# Substitutions in a minibinder against a Pleosporales ClpP/crotonase

The starting design was a 63-residue minibinder directed at a ClpP/crotonase protein from Pleosporales, possibly a single domain of it. All structures and binding effects were computed, not measured.

Target sequence: MGGEENTIDAEIEAGSKLSSVLTGYPKVLIAAVHGASIGWGCTQLSTFDLIYAHQSAFFQTPFAPLGIVPEGGSSYNFPKQMGKARANALLLAGDRLSAQEAWVGGLVTGVVEADVPDMFLAKVLEKAKRIGMFSGEALQMAKRLTMDAADDLEARRQAAERERRDILIRFSRESTKERLAAFSGSKQGKPKM

Starting binder sequence: DDDDDALDELDDAFDEFSKRSKSSTSSVALYTDDDDDEKLVVKRFTSNSKGGSSSFVLIVVDS

Computed backbone of the complex, before any changes:
């Protein structure tokens, strides 16, 4: 039975594999984000082709407040996609971005207004069905052209590798363990030290 | 074929990550009465992390 370090490393490896499969996926990938998009759930949005957010959604990568480093390739993906200053609101400041701020900042494709979660999903599915009426071959060729022109698959991989190396170092620190415990404790009413 | 292989690889990667991260992935029921929706693969991914619950719905346009 491996130690706790092996379990964390295995989780990171599985997340890296999933991100790689998403990034290289040949068909159009759409993400629909209704509510909280935090941490890995937020960083993986950069692997999707179209990202729609409900008006009440919010986005946060609290890496710095937790004493850790970016994950999911976000140290490369977010600045590339959003520009340095807007990306750092997430990566360094740990700010919550509203759906509107995420749209203006280039993290999401658009904001979809809906009264209830099922209506939101229905509206995004309507968009997906419309796209699905197009030539699948043409869509896959277009996606490949944009990915080939960006030519950043190796840069994405290297960023994830640097992040993996450094996050394991961060998780080994007692101060990080204390911050993670305090973050969970504050949600359970535990006072912050 | 190649389409089936790509979707299988995606499913396998989601399943493995879900096991390792204590996350969940489930098929999302389509809420239309039209079989055209069968060309979409819809999955809900939910993470119950220390930062709170985070979820998104993944849609593959399988046209």
């Amino acid at each position: 039975m491996g130690g706790e370090e092996n379990t964390i490393d295995a989780e990171i490896e599985a997340g890296s594999k999933l991100s790689s499969v998403l990034t290289g996926y040949p068909k159009v990938l759409i993400a629909a984000v209704h509510g909280a998009s935090i941490g890995w759930g937020c960083t993986q949005l950069s692997t999707f082709d179209l990202i729609y957010a409900h008006q009440s959604a919010f986005f946060q990568t609290p890496f710095a407040p937790l004493g850790i480093v970016p994950e999911g390739g976000s140290s490369y993906n977010f600045p590339k996609q959003m520009g340095k200053a807007r990306a750092n609101a997430l990566l360094l400041a740990g700010d919550r971005l509203s759906a509107q701020e995420a749209w203006v900042g280039g993290l999401v494709t658009g904001v979809v207004e809906a009264d209830v979660p099922d209506m939101f999903l229905a509206k995004v599915l309507e968009k997906a069905k419309r796209i699905g009426m197009f030539s699948g071959e043409a869509l896959q060729m277009a996606k490949r052209l944009t990915m080939d022109a960006a030519d950043d698959l190796e840069a994405r991989r290297q960023a994830a590798e640097r992040e993996r190396r450094d996050i394991l170092i961060r998780f080994s620190r007692e101060s990080t363990k204390e911050r993670l415990a305090a973050f969970s404790g504050s949600k359970q009413g535990k006072p912050k030290m | 074929d190649d389409d089936d292989d790509a979707l299988d690889e995606l499913d396998d990667a989601f399943d493995e990550f879900s096991k390792r991260s204590k996350s969940s992935t489930s098929s999302v029921a389509l809420y239309t009465d039209d079989d055209d929706d069968e060309k979409l693969v819809v999955k809900r991914f939910t993470s119950n992390s220390k930062g709170g619950s985070s979820s998104f719905v993944l849609i593959v346009v399988d046209s």

The binder's helix lay along the target helix bearing E11, L18 and V21. Its third strand extended a target sheet, with binder S55, V57, I59 and V61 forming backbone hydrogen bonds to target A36, A32, I30 and V28, respectively. This design served as the initial lead.

## A13M and F14M

As a result of A13M and F14M, predicted affinity was essentially neither gained nor lost. Both helix positions kept contact with target L18, and the longer M13 also reached target K17 and V21. Binder E9, however, lost its salt bridge to K17, possibly offsetting the added packing.

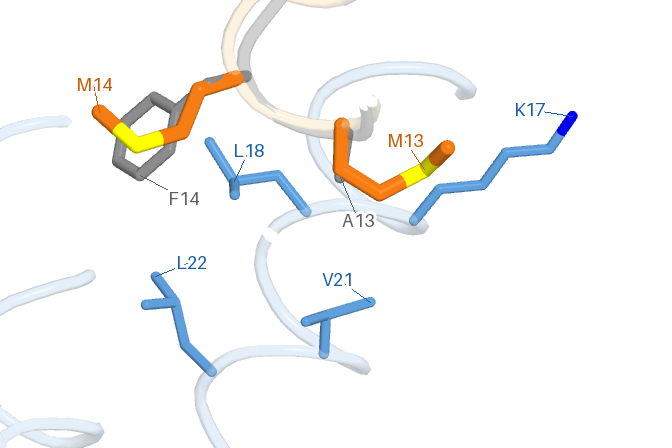
Close-up of A13M and F14M near target K17, L18, V21 and L22, with old side chains gray, new ones orange and target residues blue. Here and below, any dashes link polar atoms that lie close in one sampled model; the discussion ignores those that don't recur across predictions.

## L7A and S21T

When the binder took on L7A and S21T, its predicted engagement was preserved. Helix position 7 only grazed target Y25 with either side chain, so trimming it probably sacrificed little. T21 rested against target E11 as serine had.

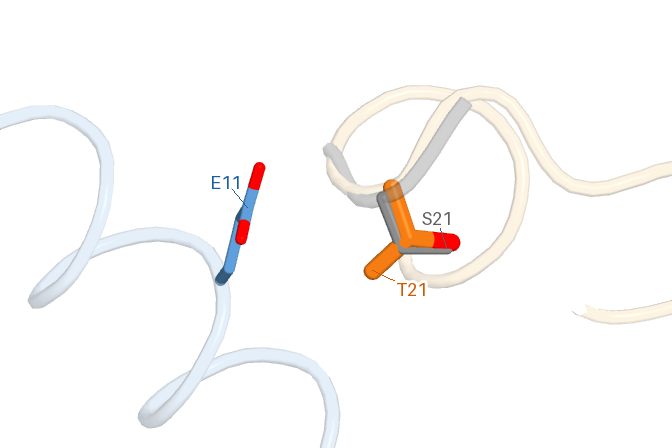
Close-up of S21T beside target E11.

## E16D and F17M

With E16D and F17M engineered in, the binder was modelled as a largely unchanged partner. Helix position 16 remained peripheral. M17 retained the phenylalanine's contacts with target A14, G15, L18 and W40, suggesting that a flexible nonpolar side chain could replace the ring.

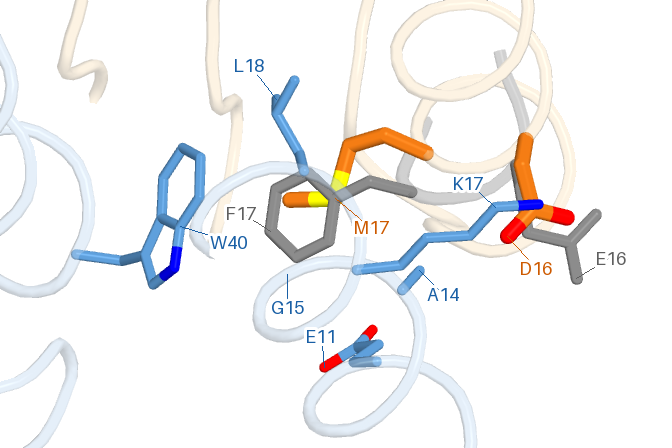
Close-up of F17M and E16D with target E11, A14, G15, K17, L18 and W40.

## Y31L and L40F

Y31L and L40F left predicted affinity about the same. In the first strand, L31 gave up the tyrosine's contact with target L125. In the second, F40 kept target K129 but lost A128. These contacts therefore appeared to contribute little.

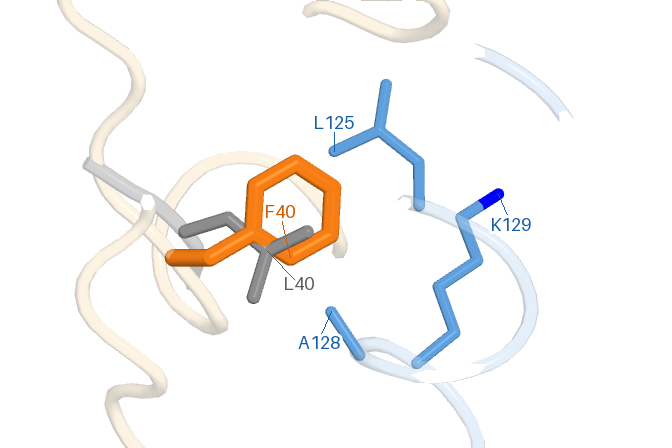
Close-up of L40F near target L125, A128 and K129.

## D33I and S63P

Taking on D33I and S63P enhanced the binder's predicted engagement. Loop position 33 stayed off the interface. At the C-terminus, serine had met only target G132, whereas proline also reached G136 and L139, plausibly through its nonpolar ring. Binder S24 and S26 gained hydrogen bonds to target E11 as well. Neither substitution was tested alone, and both were carried forward in the new lead.

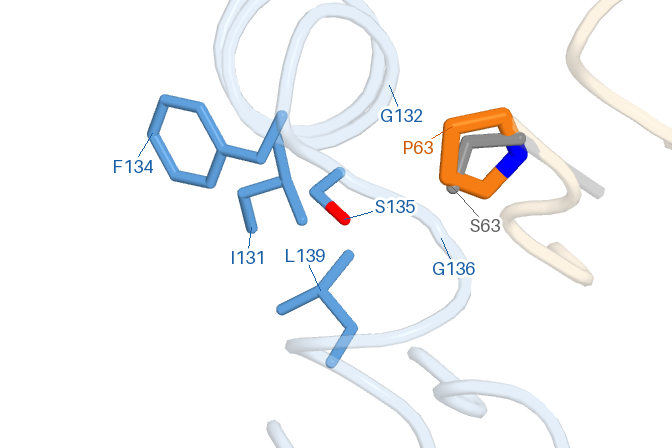
Close-up of S63P with target residues including G132, G136 and L139.

## A6G and L58E

Introducing A6G and L58E made the binder a far looser predicted partner, with no reliable bound arrangement. In the current lead, helix residue A6 sat against target Y25 and P26, and strand residue L58 against target F48. Glycine may have destabilized the helix, and glutamate may have put a charge on a hydrophobic surface, but the effects could not be separated.

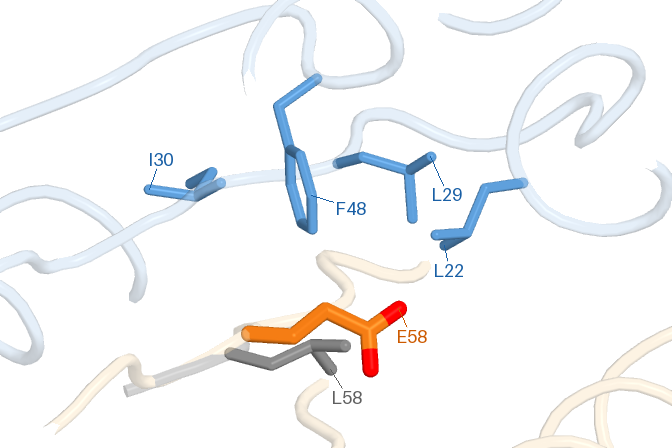
Close-up of L58E near target L22, L29, I30 and F48.

## D35N and G52M

As a result of D35N and G52M, predicted affinity was gained. Loop position 35 lost its faint contact with target L125. In the third strand, where glycine had only skimmed target I38, methionine settled against I38 and F183, probably burying more nonpolar surface. Nearby binder S54 added a hydrogen bond to the target A36 backbone, although the S24 and S26 bonds disappeared. This mutant became the current lead, carrying both substitutions.

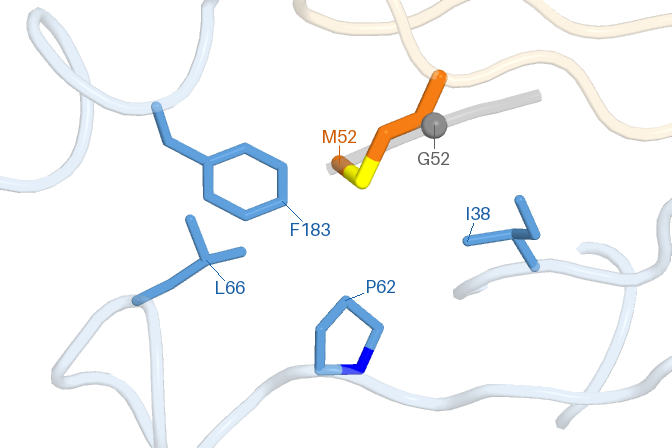
Close-up of G52M with target I38, P62, L66 and F183.

## A6K and S21T

When the binder took on A6K and S21T, its predicted engagement was impaired. Both helix positions kept their partners, target Y25 and P26 for K6 and target E11 for T21. Farther away, binder S54 lost its A36 bond and I38 packing, while M52 and S53 gained contacts. These mixed changes offered no clear explanation.

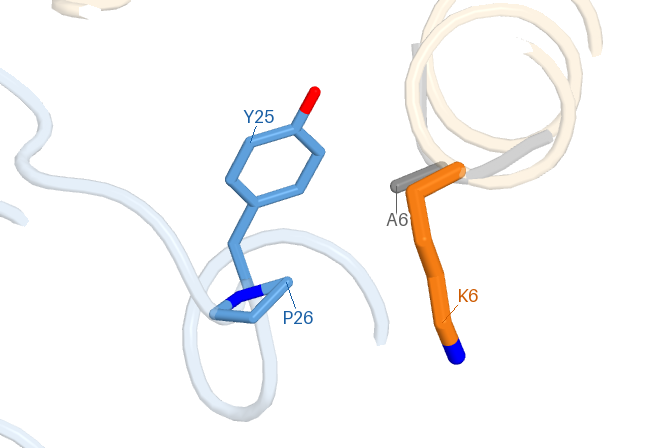
Close-up of A6K beside target Y25 and P26.

## K43E and S55R

With K43E and S55R engineered in, the binder was predicted to be a much looser partner. Position 43, in the second strand, had no lasting target contact in either form. R55 kept the backbone bond to target A36, but neighboring S54 lost its A36 bond and I38 packing. The bulky arginine may have disturbed this stretch, though the charge reversal could also have contributed.

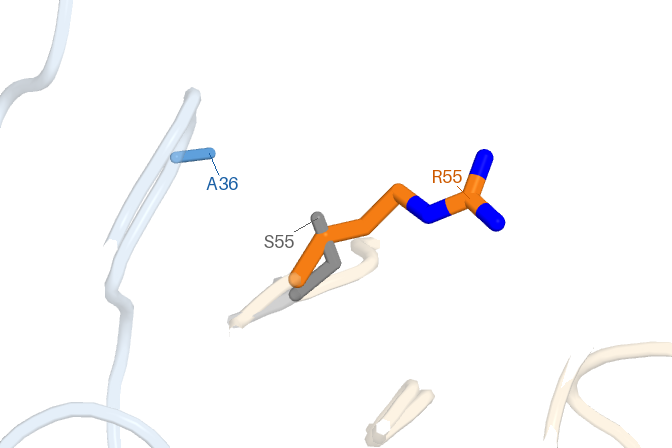
Close-up of S55R beside target A36.

## K43E and S53K

K43E and S53K together lowered predicted affinity. E43 again stayed off the target, and third-strand K53, like serine, only brushed target A36 and I38. Binder V61 and P63 lost contact with target A128 and L139, respectively, while the helix gained contacts. Two weaker mutants now shared K43E, casting suspicion on it without isolating it.

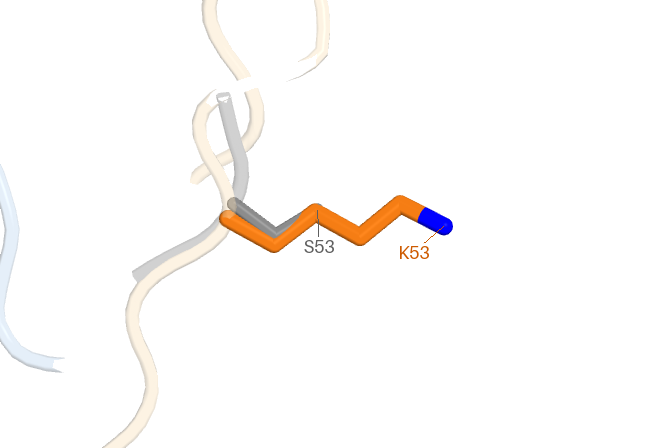
Close-up of S53K, with no target residue near enough to be drawn.

## T32P and S54E

Taking on T32P and S54E weakened predicted engagement. Position 32 remained away from the target, although proline could have strained the first strand. S54 had hydrogen-bonded to the backbone of target A36 and I38; E54 bonded to I38 and G41 instead, and binder S55 lost its pairing with A36. The longer, charged side chain may have fitted this site poorly.

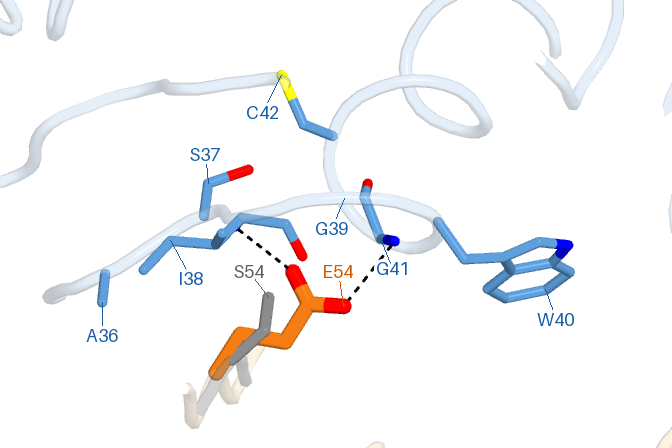
Close-up of S54E with target residues including A36, S37, I38 and G41.

## F14Y and I59M

Introducing F14Y and I59M gave a far looser partner in the models. Helix residue Y14 largely withdrew from target L18, perhaps because of its added hydroxyl. M59 kept its backbone bond and its contacts with target I30 and L125, and added V124, but binder V61 lost target A128. Branched isoleucine may have supported the strand better, though the contacts did not explain so large a drop.

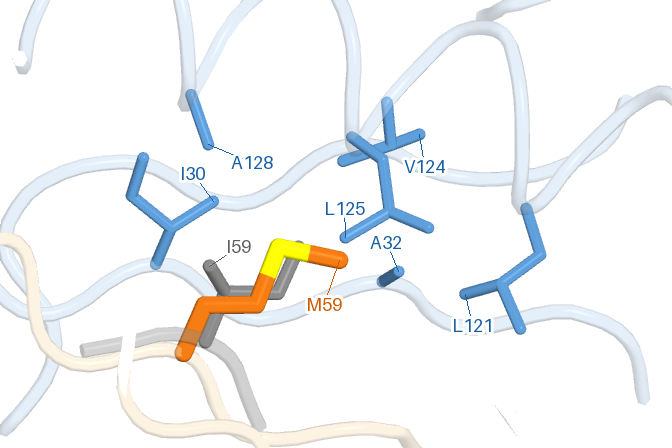
Close-up of I59M with target residues including I30, V124 and L125.

## Y31E and S53K

As a result of Y31E and S53K, predicted affinity rose. Y31 no longer contacted the target steadily in the current lead, nor did E31, and K53 stayed at the fringe of target A36 and I38. The contacts thus left the gain unexplained. S53K had also appeared in a weaker mutant, so the accompanying substitution seemed to matter. Both were carried forward in the new lead.

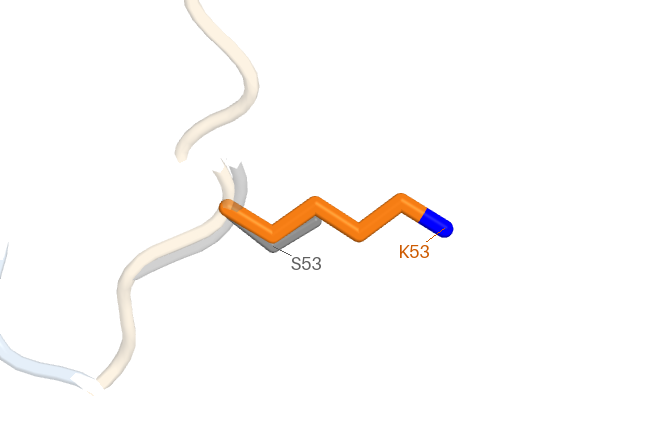
Close-up of S53K, with no target residue close enough to be shown.

## L10I and L58I

When the binder took on L10I and L58I, its predicted engagement declined. Helix residue I10 kept target L22 and Y25 but lost V21, while I58 still met target F48. Binder S54 also lost its A36 bond and I38 packing. Since hydrophobicity was conserved, side-chain shape probably mattered at one or both positions.

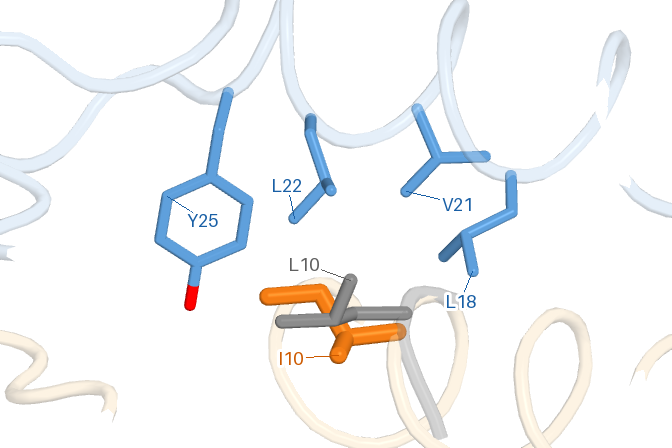
Close-up of L10I with target L18, V21, L22 and Y25.

## S49P and M52Y

With S49P and M52Y engineered in, the binder was a looser predicted partner. Position 49 made no sustained target contact before or after, and Y52 met target I38 as methionine had. The contacts did not account for the loss; proline may have distorted the second strand, or the rigid ring may have fitted less well.

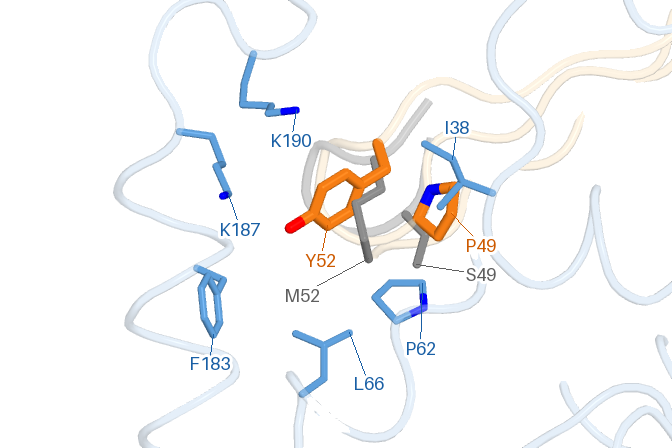
Close-up of M52Y and S49P with target residues including I38, P62, L66 and F183.

## A6K and V57T

A6K and V57T left predicted affinity roughly unchanged. K6 again lay against target Y25 and P26. T57, branched like valine, preserved the backbone bond to target A32 and the contact with L121. Lysine at position 6 was thus tolerated here, and the current lead was retained.

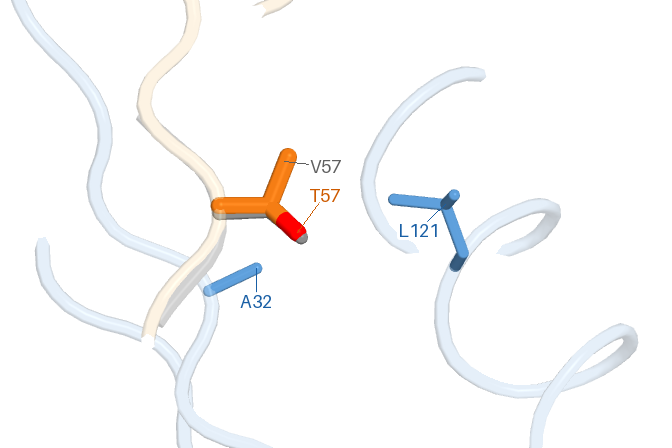
Close-up of V57T with target A32 and L121.

## Final design and target preferences

The best design carried Y31E, D33I, D35N, G52M, S53K and S63P. Its predicted binding was far better than that of the start, with a confidently modelled interface.

Final binder sequence: DDDDDALDELDDAFDEFSKRSKSSTSSVALETIDNDDEKLVVKRFTSNSKGMKSSFVLIVVDP

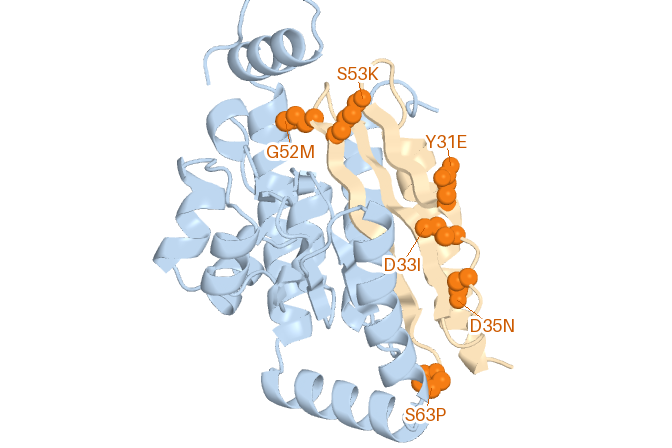
The final complex, with the target pale blue, the binder pale orange and side chains that differ from the start as orange spheres.

The predictions favored a binder strand paired with target V28, I30, A32 and A36, with small serines at 54 and 55, branched residues at 57, 59 and 61, and leucine at 58 against target F48. Methionine at 52 by target I38 and proline at 63 by target L139 each accompanied a gain. On the helix, they favored leucine at 10 and nonpolar residues, phenylalanine or methionine, at 14 and 17 over target L18.

Because substitutions were paired, the cautions remain inferences. The predictions disfavored mutants with charged residues at 54, 55 or 58, glutamate at 43, glycine at 6, or proline at 32 or 49. Even the conservative pairs L10I with L58I and F14Y with I59M fared worse, suggesting that this target selects for shape as well as hydrophobicity.